# Designing a minibinder for a DeoC/LacD aldolase family protein from Heyndrickxia

Target sequence: MSSLPVPFALRCRRIRIGEKSNDPASIAAGARIGTEQGADIIKMRLTRKPEDIQVIQSAKKPVIALGGPKADDMLEYFMFIQHCIEVGAKGVAIGRNIVQNEDPADFVAGLNKIIHLNGTAEEAYQVYINHSLT

Starting binder: EGYLFDLSEFSDKELREIIKEIAKYGIDAIEFILIIIGGKTYLLVFSEEIVKIVKEILKKVKENN

The two are predicted to dock like this:
Amino acid sequence: MSSLPVPFALRCRRIRIGEKSNDPASIAAGARIGTEQGADIIKMRLTRKPEDIQVIQSAKKPVIALGGPKADDMLEYFMFIQHCIEVGAKGVAIGRNIVQNEDPADFVAGLNKIIHLNGTAEEAYQVYINHSLT
Amino acid sequence: EGYLFDLSEFSDKELREIIKEIAKYGIDAIEFILIIIGGKTYLLVFSEEIVKIVKEILKKVKENN
Repeated sequence: MSSLPVPFALRCRRIRIGEKSNDPASIAAGARIGTEQGADIIKMRLTRKPEDIQVIQSAKKPVIALGGPKADDMLEYFMFIQHCIEVGAKGVAIGRNIVQNEDPADFVAGLNKIIHLNGTAEEAYQVYINHSLT
Repeated sequence: EGYLFDLSEFSDKELREIIKEIAKYGIDAIEFILIIIGGKTYLLVFSEEIVKIVKEILKKVKENN
């Protein structure tokens, strides 16, 4: 009836090595270590720098970008998400930023625009702010 | 370690309801991780107590549709 949890068959691990650095090369080294330790999926922080592609390339496994830095500006947050997808992340892992958002369902709808519908951050932001007008 | 719910079978409207219901509980000690991979949406839950809450929410949303 309800959706039961699936067995945890894949190792999905948050890699903390290099996570305090704003240097993609240091973060990329951490991603490779996580892969070498047997992770099947890597959860890692990215920066906003184009060199974040080094993290993706070093991981050799799918990277799920952590929802990451504090953002008071939702357009800037969607731009960060778009950046993550553009450098090659295969998704995002976002927890309390969704639950604590004033409009969490509309925030997720904005995320879906970028991740599933090949939208831009600006389009996602319009989805997010226009929920009361539609 | 955790419990993974595949939410991909829910419509966008249903997913909105699920997220709104989860948010009402204000759960700070438990991480909900929404992983979106290849057009799929998952919820990762790390507590058996929260698993029970999520199951009830999913059941209610299915009953409304």

All structures and binding changes here are a computational model's predictions, not experimental observations.

## Variant 1

Problem: What follows from two binder loop mutations, D to S at position 28 and G to E at position 39?

Solution: The pair is predicted to be neutral, so the starting design remains the current lead. Position 28 has no stable contact either way, and position 39 only grazes target H116 before and after, which may explain the tolerance.

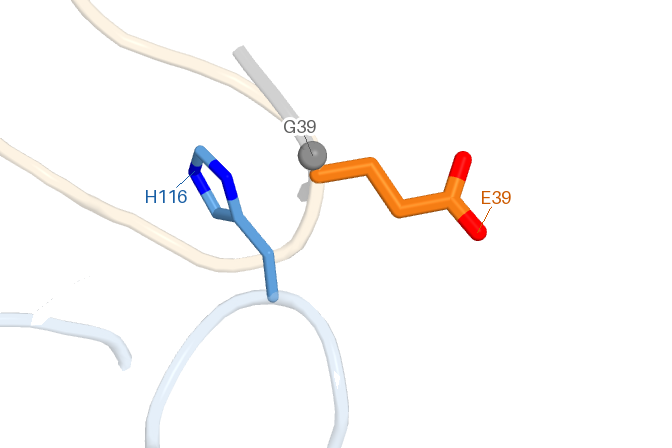
G to E at position 39 near target H116, with the old side chain gray, the new one orange and target residues blue. Only one of the repeated predictions is pictured each time, with dashes for its possible hydrogen bonds; the description keeps to bonds found in a majority of the models.

## Variant 2

Problem: How does the binder fare with R to Y at position 16 (first helix) and K to L at position 40 (third strand)?

Solution: Predicted affinity is lower, and both are dropped. Binder R16 packs against target A105 and D106 and forms a salt bridge with D106, which neutral tyrosine cannot do. Binder K40 only brushes target H116. The variant's pose is uncertain, so blaming the lost charge is tentative.

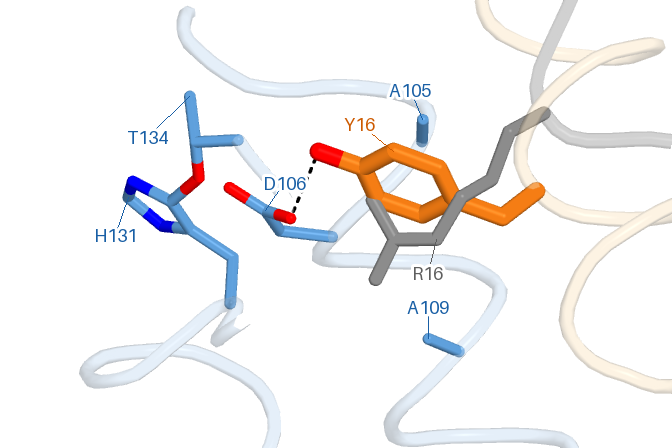
R to Y at position 16, with target A105, D106 and A109.

## Variant 3

Problem: What does I to L at position 36, in the binder's second strand, do?

Solution: It is predicted to be strongly beneficial and becomes the current lead. Isoleucine lies against target I115 and H116. Leucine keeps I115, reaches target I85 and K90, and makes a backbone hydrogen bond with K90. Binder L4 and I30 also gain packing on target F8 and V99, respectively. Moving the side-chain branch away from the backbone probably helps the strand settle.

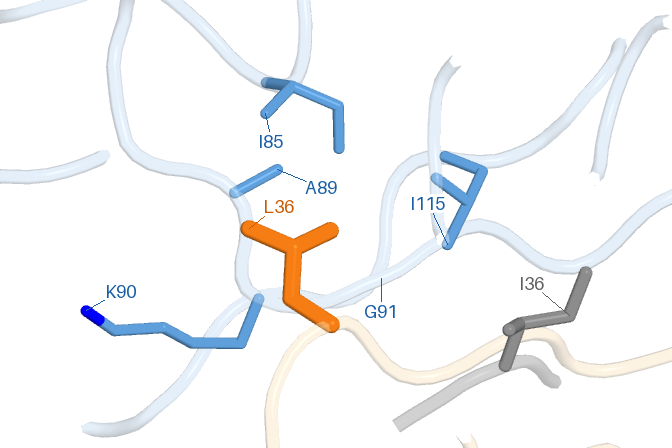
I to L at position 36, with target I85, K90 and I115 and the old binder overlaid on the new pose.

## Variant 4

Problem: What comes of D to E at position 12 (first helix) with L to N at position 44 (third strand)?

Solution: Predicted affinity is higher, and both join the lead. The longer E12 just reaches target A109, while position 44 trades packing on target F8 for a light touch on target K43. These faint contacts do not explain the gain.

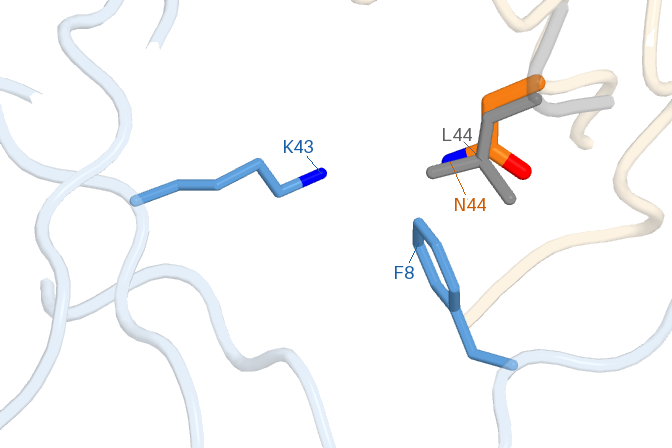
L to N at position 44, with target F8 and K43.

## Variant 5

Problem: What is the effect of K to A at position 55, in the binder's second helix?

Solution: The mutation is predicted to be deleterious and is set aside. Alanine packs against target L4, which lysine only skims, and binder R16 gains a hydrogen bond to target T134. However, binder I19 and K20 lose target A105, and binder A23 loses target P104. Loosening the first helix probably outweighs the gains.

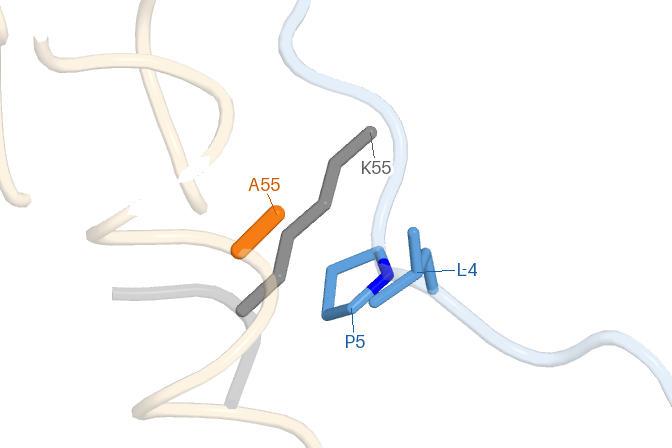
K to A at position 55, with target L4 and P5.

## Variant 6

Problem: What happens with E to Q at position 31 (a loop) and I to F at position 33 (second strand)?

Solution: Predicted affinity is much lower, so neither stays. Binder position 31 goes from a salt bridge with target K43 to a hydrogen bond. Binder F33 keeps target A93 and adds K43 and I64. Either the lost charge or crowding by the ring could be responsible.

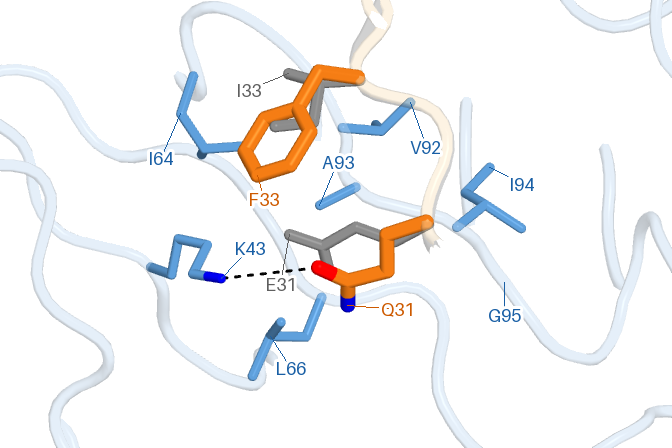
I to F at position 33 and E to Q at position 31, with target K43, I64 and A93.

## Variant 7

Problem: How does G to P at position 38 (a loop) combine with K to A at position 55?

Solution: Together they are predicted to be beneficial and form the new lead. Proline packs on target I115, where glycine has no stable contact, while binder A55 lets go of the target. The pose shifts: binder L15, F32 and I33 gain packing on target V108, V99 and I94, respectively. The backbone bonds from binder F32 to target I94 and binder L34 to target V92 disappear, as does binder E31's salt bridge. Only the proline distinguishes this from variant 5, so it likely drives the gain, perhaps by stiffening the loop.

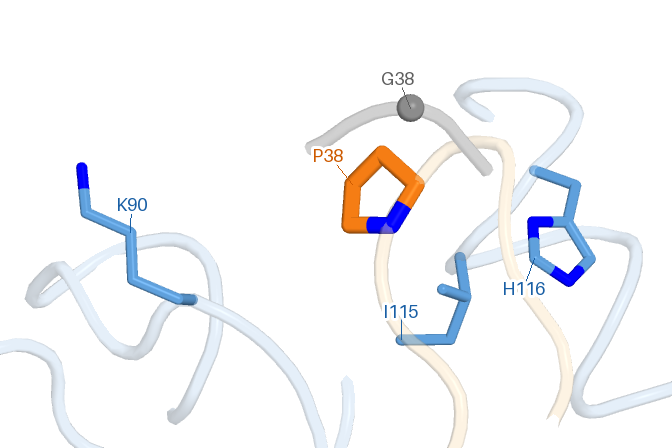
G to P at position 38, with target K90, I115 and H116 and the old binder overlaid on the new pose.

## Variant 8

Problem: What results from exchanging two binder loop acids, E to D at position 1 and D to E at position 28?

Solution: The exchange is predicted to be deleterious, and the lead stands. The shorter D1 loses a glancing contact with target F8, while position 28 still skims target V99. Binder L15 loses target V108, a plausible cost with no obvious link to either mutation.

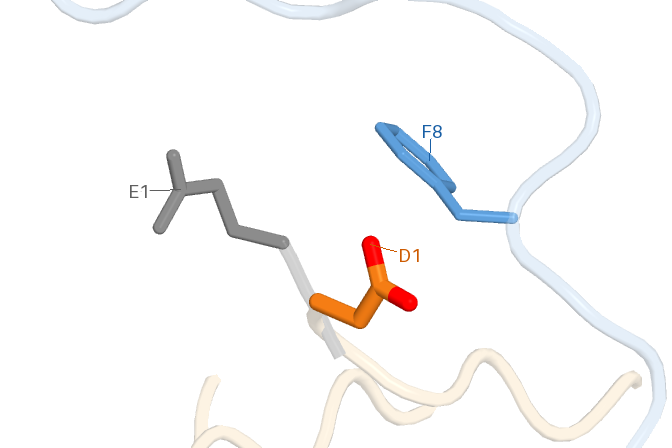
E to D at position 1, with target F8.

## Variant 9

Problem: How do L to A at position 34 (second strand) and P to L at position 38 affect the binder?

Solution: Predicted affinity is far lower, and both are discarded. Binder L34 packs on target I98 and V108. Alanine loses both and meets target I115 instead, as its backbone bond moves from target I94 to V92. Binder L38 loses the proline's contact with I115. The strand appears to slip back to its earlier alignment, and either mutation could cause this.

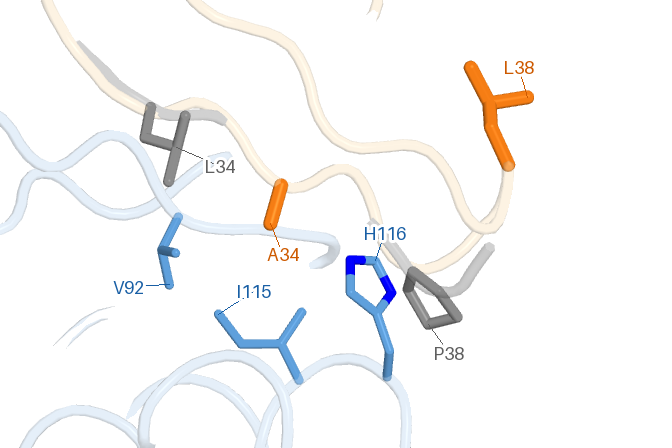
L to A at position 34 and P to L at position 38, with target V92, I115 and H116 and the old binder overlaid on the new pose.

## Variant 10

Problem: What about F to T at position 5 (first strand) with I to F at position 19 (first helix)?

Solution: This variant is predicted to be strongly deleterious and is not kept. Threonine only grazes target S3 and P5, where phenylalanine packs. Binder F19 retains target P104, A105 and V108, but the pose shifts and binder L15, R16 and K20 lose packing. The bulkier ring may push the helix away, though the smaller T5 could matter as much.

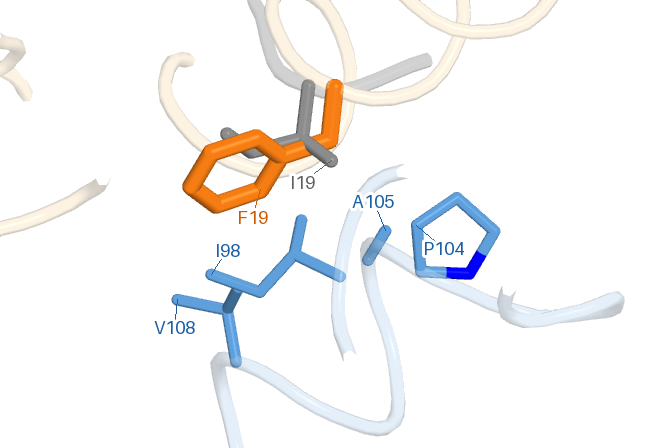
I to F at position 19, with target P104, A105 and V108.

## Variant 11

Problem: What follows from F to Y at position 32 (a loop) and I to V at position 37 (second strand)?

Solution: Predicted affinity is higher, making this the current lead. Tyrosine preserves the ring's packing on target I98 and V99, while position 37 moves from target I64 to K90. Binder R16 loses packing on target D106, and binder I19 on target V108. The smaller valine may fit the strand better, but neither mutation is tested alone.

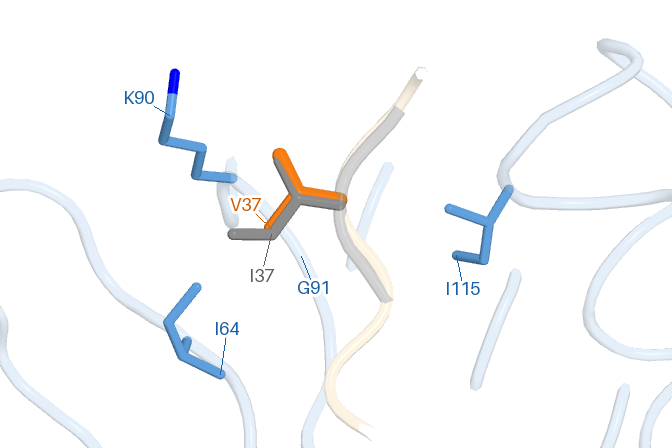
I to V at position 37, with target I64 and K90.

## Variant 12

Problem: How does the binder respond to L to N at position 34 and K to L at position 62 (second helix)?

Solution: The pair is predicted to be highly deleterious and is dropped. Binder N34 loses target I98, V108 and the backbone bond to I94, only brushing V92 and A93. Binder L62 gains faint contacts with target M1 and S3. The pose shifts, breaking binder L4's backbone bond to target V6. Together with variant 9, this suggests position 34 needs hydrophobic bulk.

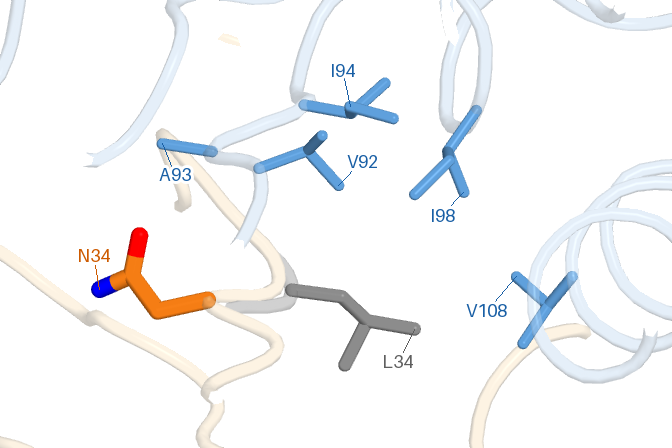
L to N at position 34, with target I94, I98 and V108.

## Variant 13

Problem: What do I to L at position 35 (second strand) and N to D at position 44 do?

Solution: Predicted affinity is much lower, so the lead is unchanged. Position 35 leaves target F8 and A93 for I64 and a backbone bond to H116. Binder D44, replacing a light touch on target F8, forms a salt bridge with target K43. The pose shifts and binder L34 loses its bond to target I94, suggesting that the new charge pair cannot compensate for a displaced strand.

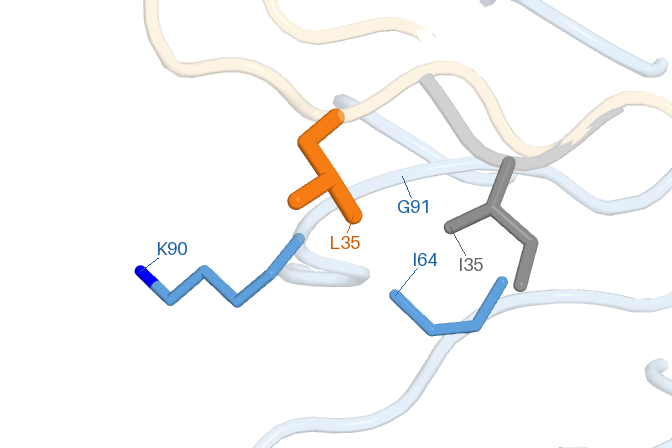
I to L at position 35, with target I64, K90 and G91 and the old binder overlaid on the new pose.

## Variant 14

Problem: What is the result of two binder loop mutations, F to W at position 10 and I to A at position 27?

Solution: They are predicted to be neutral and are not carried forward. Tryptophan adds only a graze of target S2, and position 27 skims target V99 and Q100 with either side chain. Both positions seem peripheral.

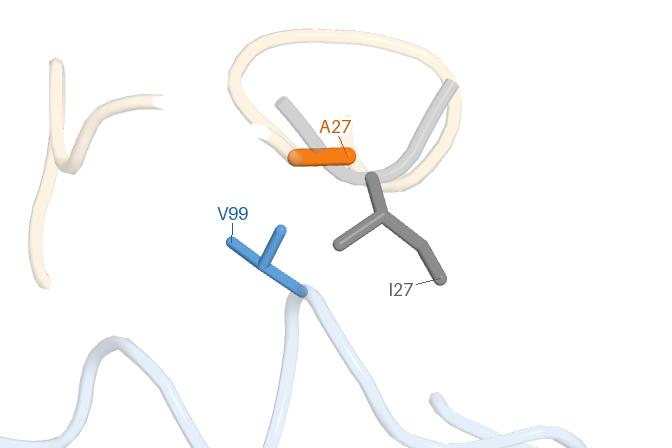
I to A at position 27, with target V99 and the old binder overlaid on the new pose.

## Variant 15

Problem: What happens with P to D at position 38 and N to E at position 44?

Solution: Predicted affinity is lower, and neither is retained. Aspartate loses the proline's packing on target I115, while binder E44 pairs with target K43. The pose shifts, moving binder L4's backbone bond from target V6 to F8. As in variant 13, an acid at position 44 gains a salt bridge in a displaced binder, although losing the proline may be the cause here.

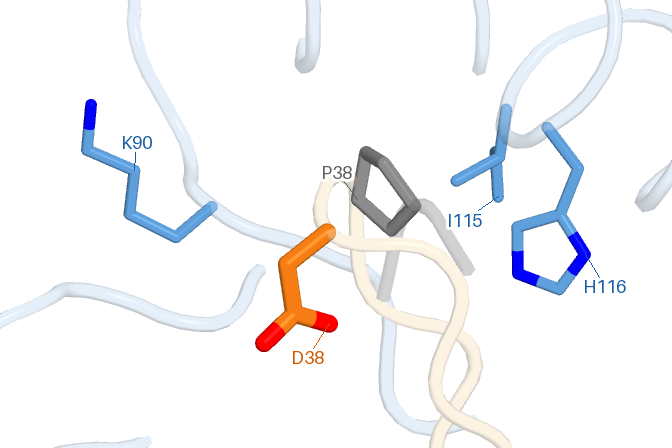
P to D at position 38, with target K90, I115 and H116.

## Variant 16

Problem: How does the binder fare with Y to F at position 32 and V to L at position 37?

Solution: The combination is predicted to be strongly deleterious and is discarded. Binder L37 loses valine's contact with target K90. Binder F32 keeps target I98, loses V99 and takes over the backbone bond to I94 from binder L34. Earlier leads carry F32, which casts suspicion on the leucine without isolating it.

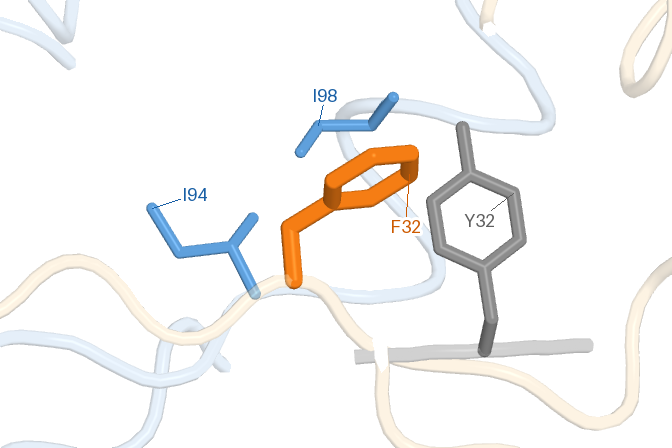
Y to F at position 32, with target I94 and I98 and the old binder overlaid on the new pose.

## Variant 17

Problem: What comes of D to E at position 6 (first strand) and V to I at position 51 (second helix)?

Solution: Predicted affinity is lower, and the lead stays. Binder E6 loses a light touch on target S2, and binder I51 loses valine's packing on target P5. Binder V37 gains contacts with target G91 and H116, but binder P38 leaves target I115. The lost packing probably dominates.

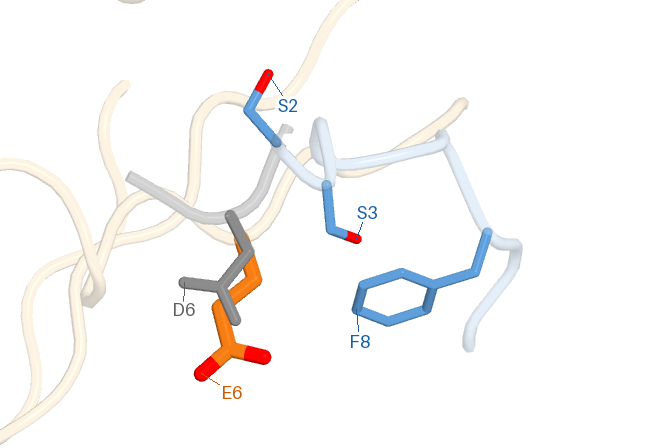
D to E at position 6, with target S2, S3 and F8.

## Variant 18

Problem: What does L to E at position 36 do?

Solution: It is predicted to be highly deleterious and is dropped. In the current lead, binder L36 packs on target V92, L111 and I115. Glutamate loses all three, and its backbone bond moves from target V92 to K90. Binder L34 also loses its bond to target I94. This hydrophobic patch likely cannot accommodate a charge, so the strand slips.

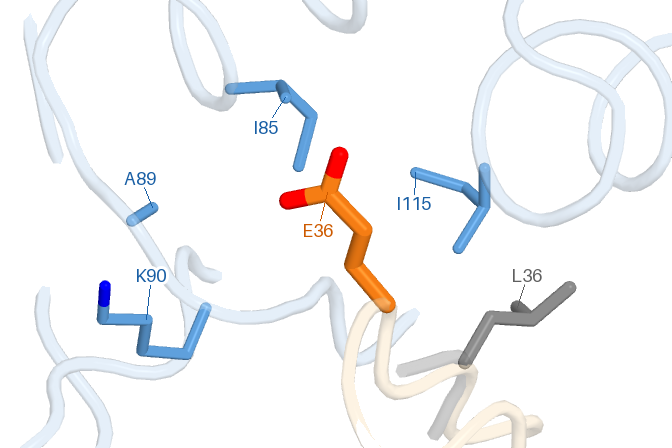
L to E at position 36, with target I85, K90 and I115 and the old binder overlaid on the new pose.

## Variant 19

Problem: What follows from E to N at position 12 and V to P at position 51?

Solution: The pair is predicted to be deleterious and is not kept. Binder N12 still skims target N112 but no longer L117. Proline loses valine's packing on target P5 and may distort the binder's second helix. Binder I27 gains packing on target V99, apparently too little to compensate.

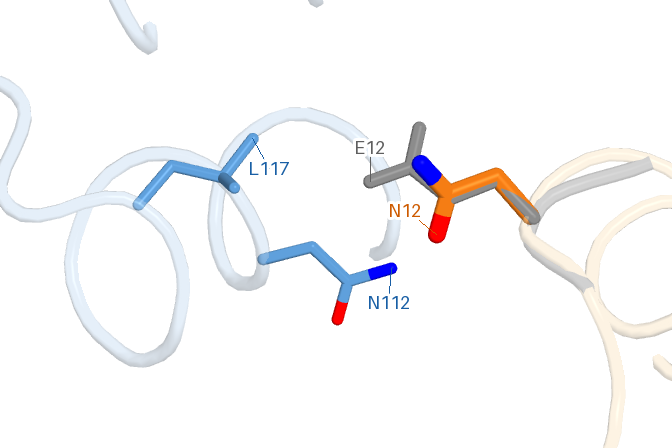
E to N at position 12, with target N112 and L117.

## The resulting design

Variant 11 is the best overall, with a confidently modelled interface and much higher predicted affinity than the start. It carries the mutations of variants 3, 4, 7 and 11.

Final binder: EGYLFDLSEFSEKELREIIKEIAKYGIDAIEYILILVPGKTYLNVFSEEIVKIVAEILKKVKENN

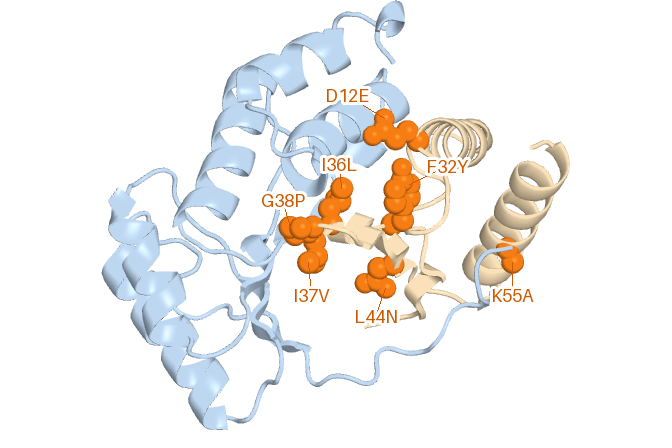
The final complex, with the target pale blue, the binder pale orange and mutated side chains as orange spheres.

## What this target wants from a binder

The predictions favor a hydrophobic binder strand paired with the target's own, with backbone bonds from binder L34 to target I94 and binder L36 to target V92. Leucine suits both positions, covering target I98 and V108 from position 34 and target V92, L111 and I115 from position 36. Around them, the favored binder has an aromatic ring at 32, β-branched side chains at 33, 35 and 37, and proline at 38. Binder G39 and T41 add hydrogen bonds to target H116.

On the flanks, binder L15 and I19 supply aliphatic packing on target V108, P104 and A105, and binder R16 supplies a positive charge for target D106. Binder L4 pairs with target V6, while binder F5 and V51 cover target P5.

The predictions argue most clearly against a charge at binder position 36. Evidence from paired mutations also disfavors small or polar residues at 34, rings at 19 or 33, acids at 44, and replacing P38 or V51. A new salt bridge to target K43 is not expected to repay lost strand alignment.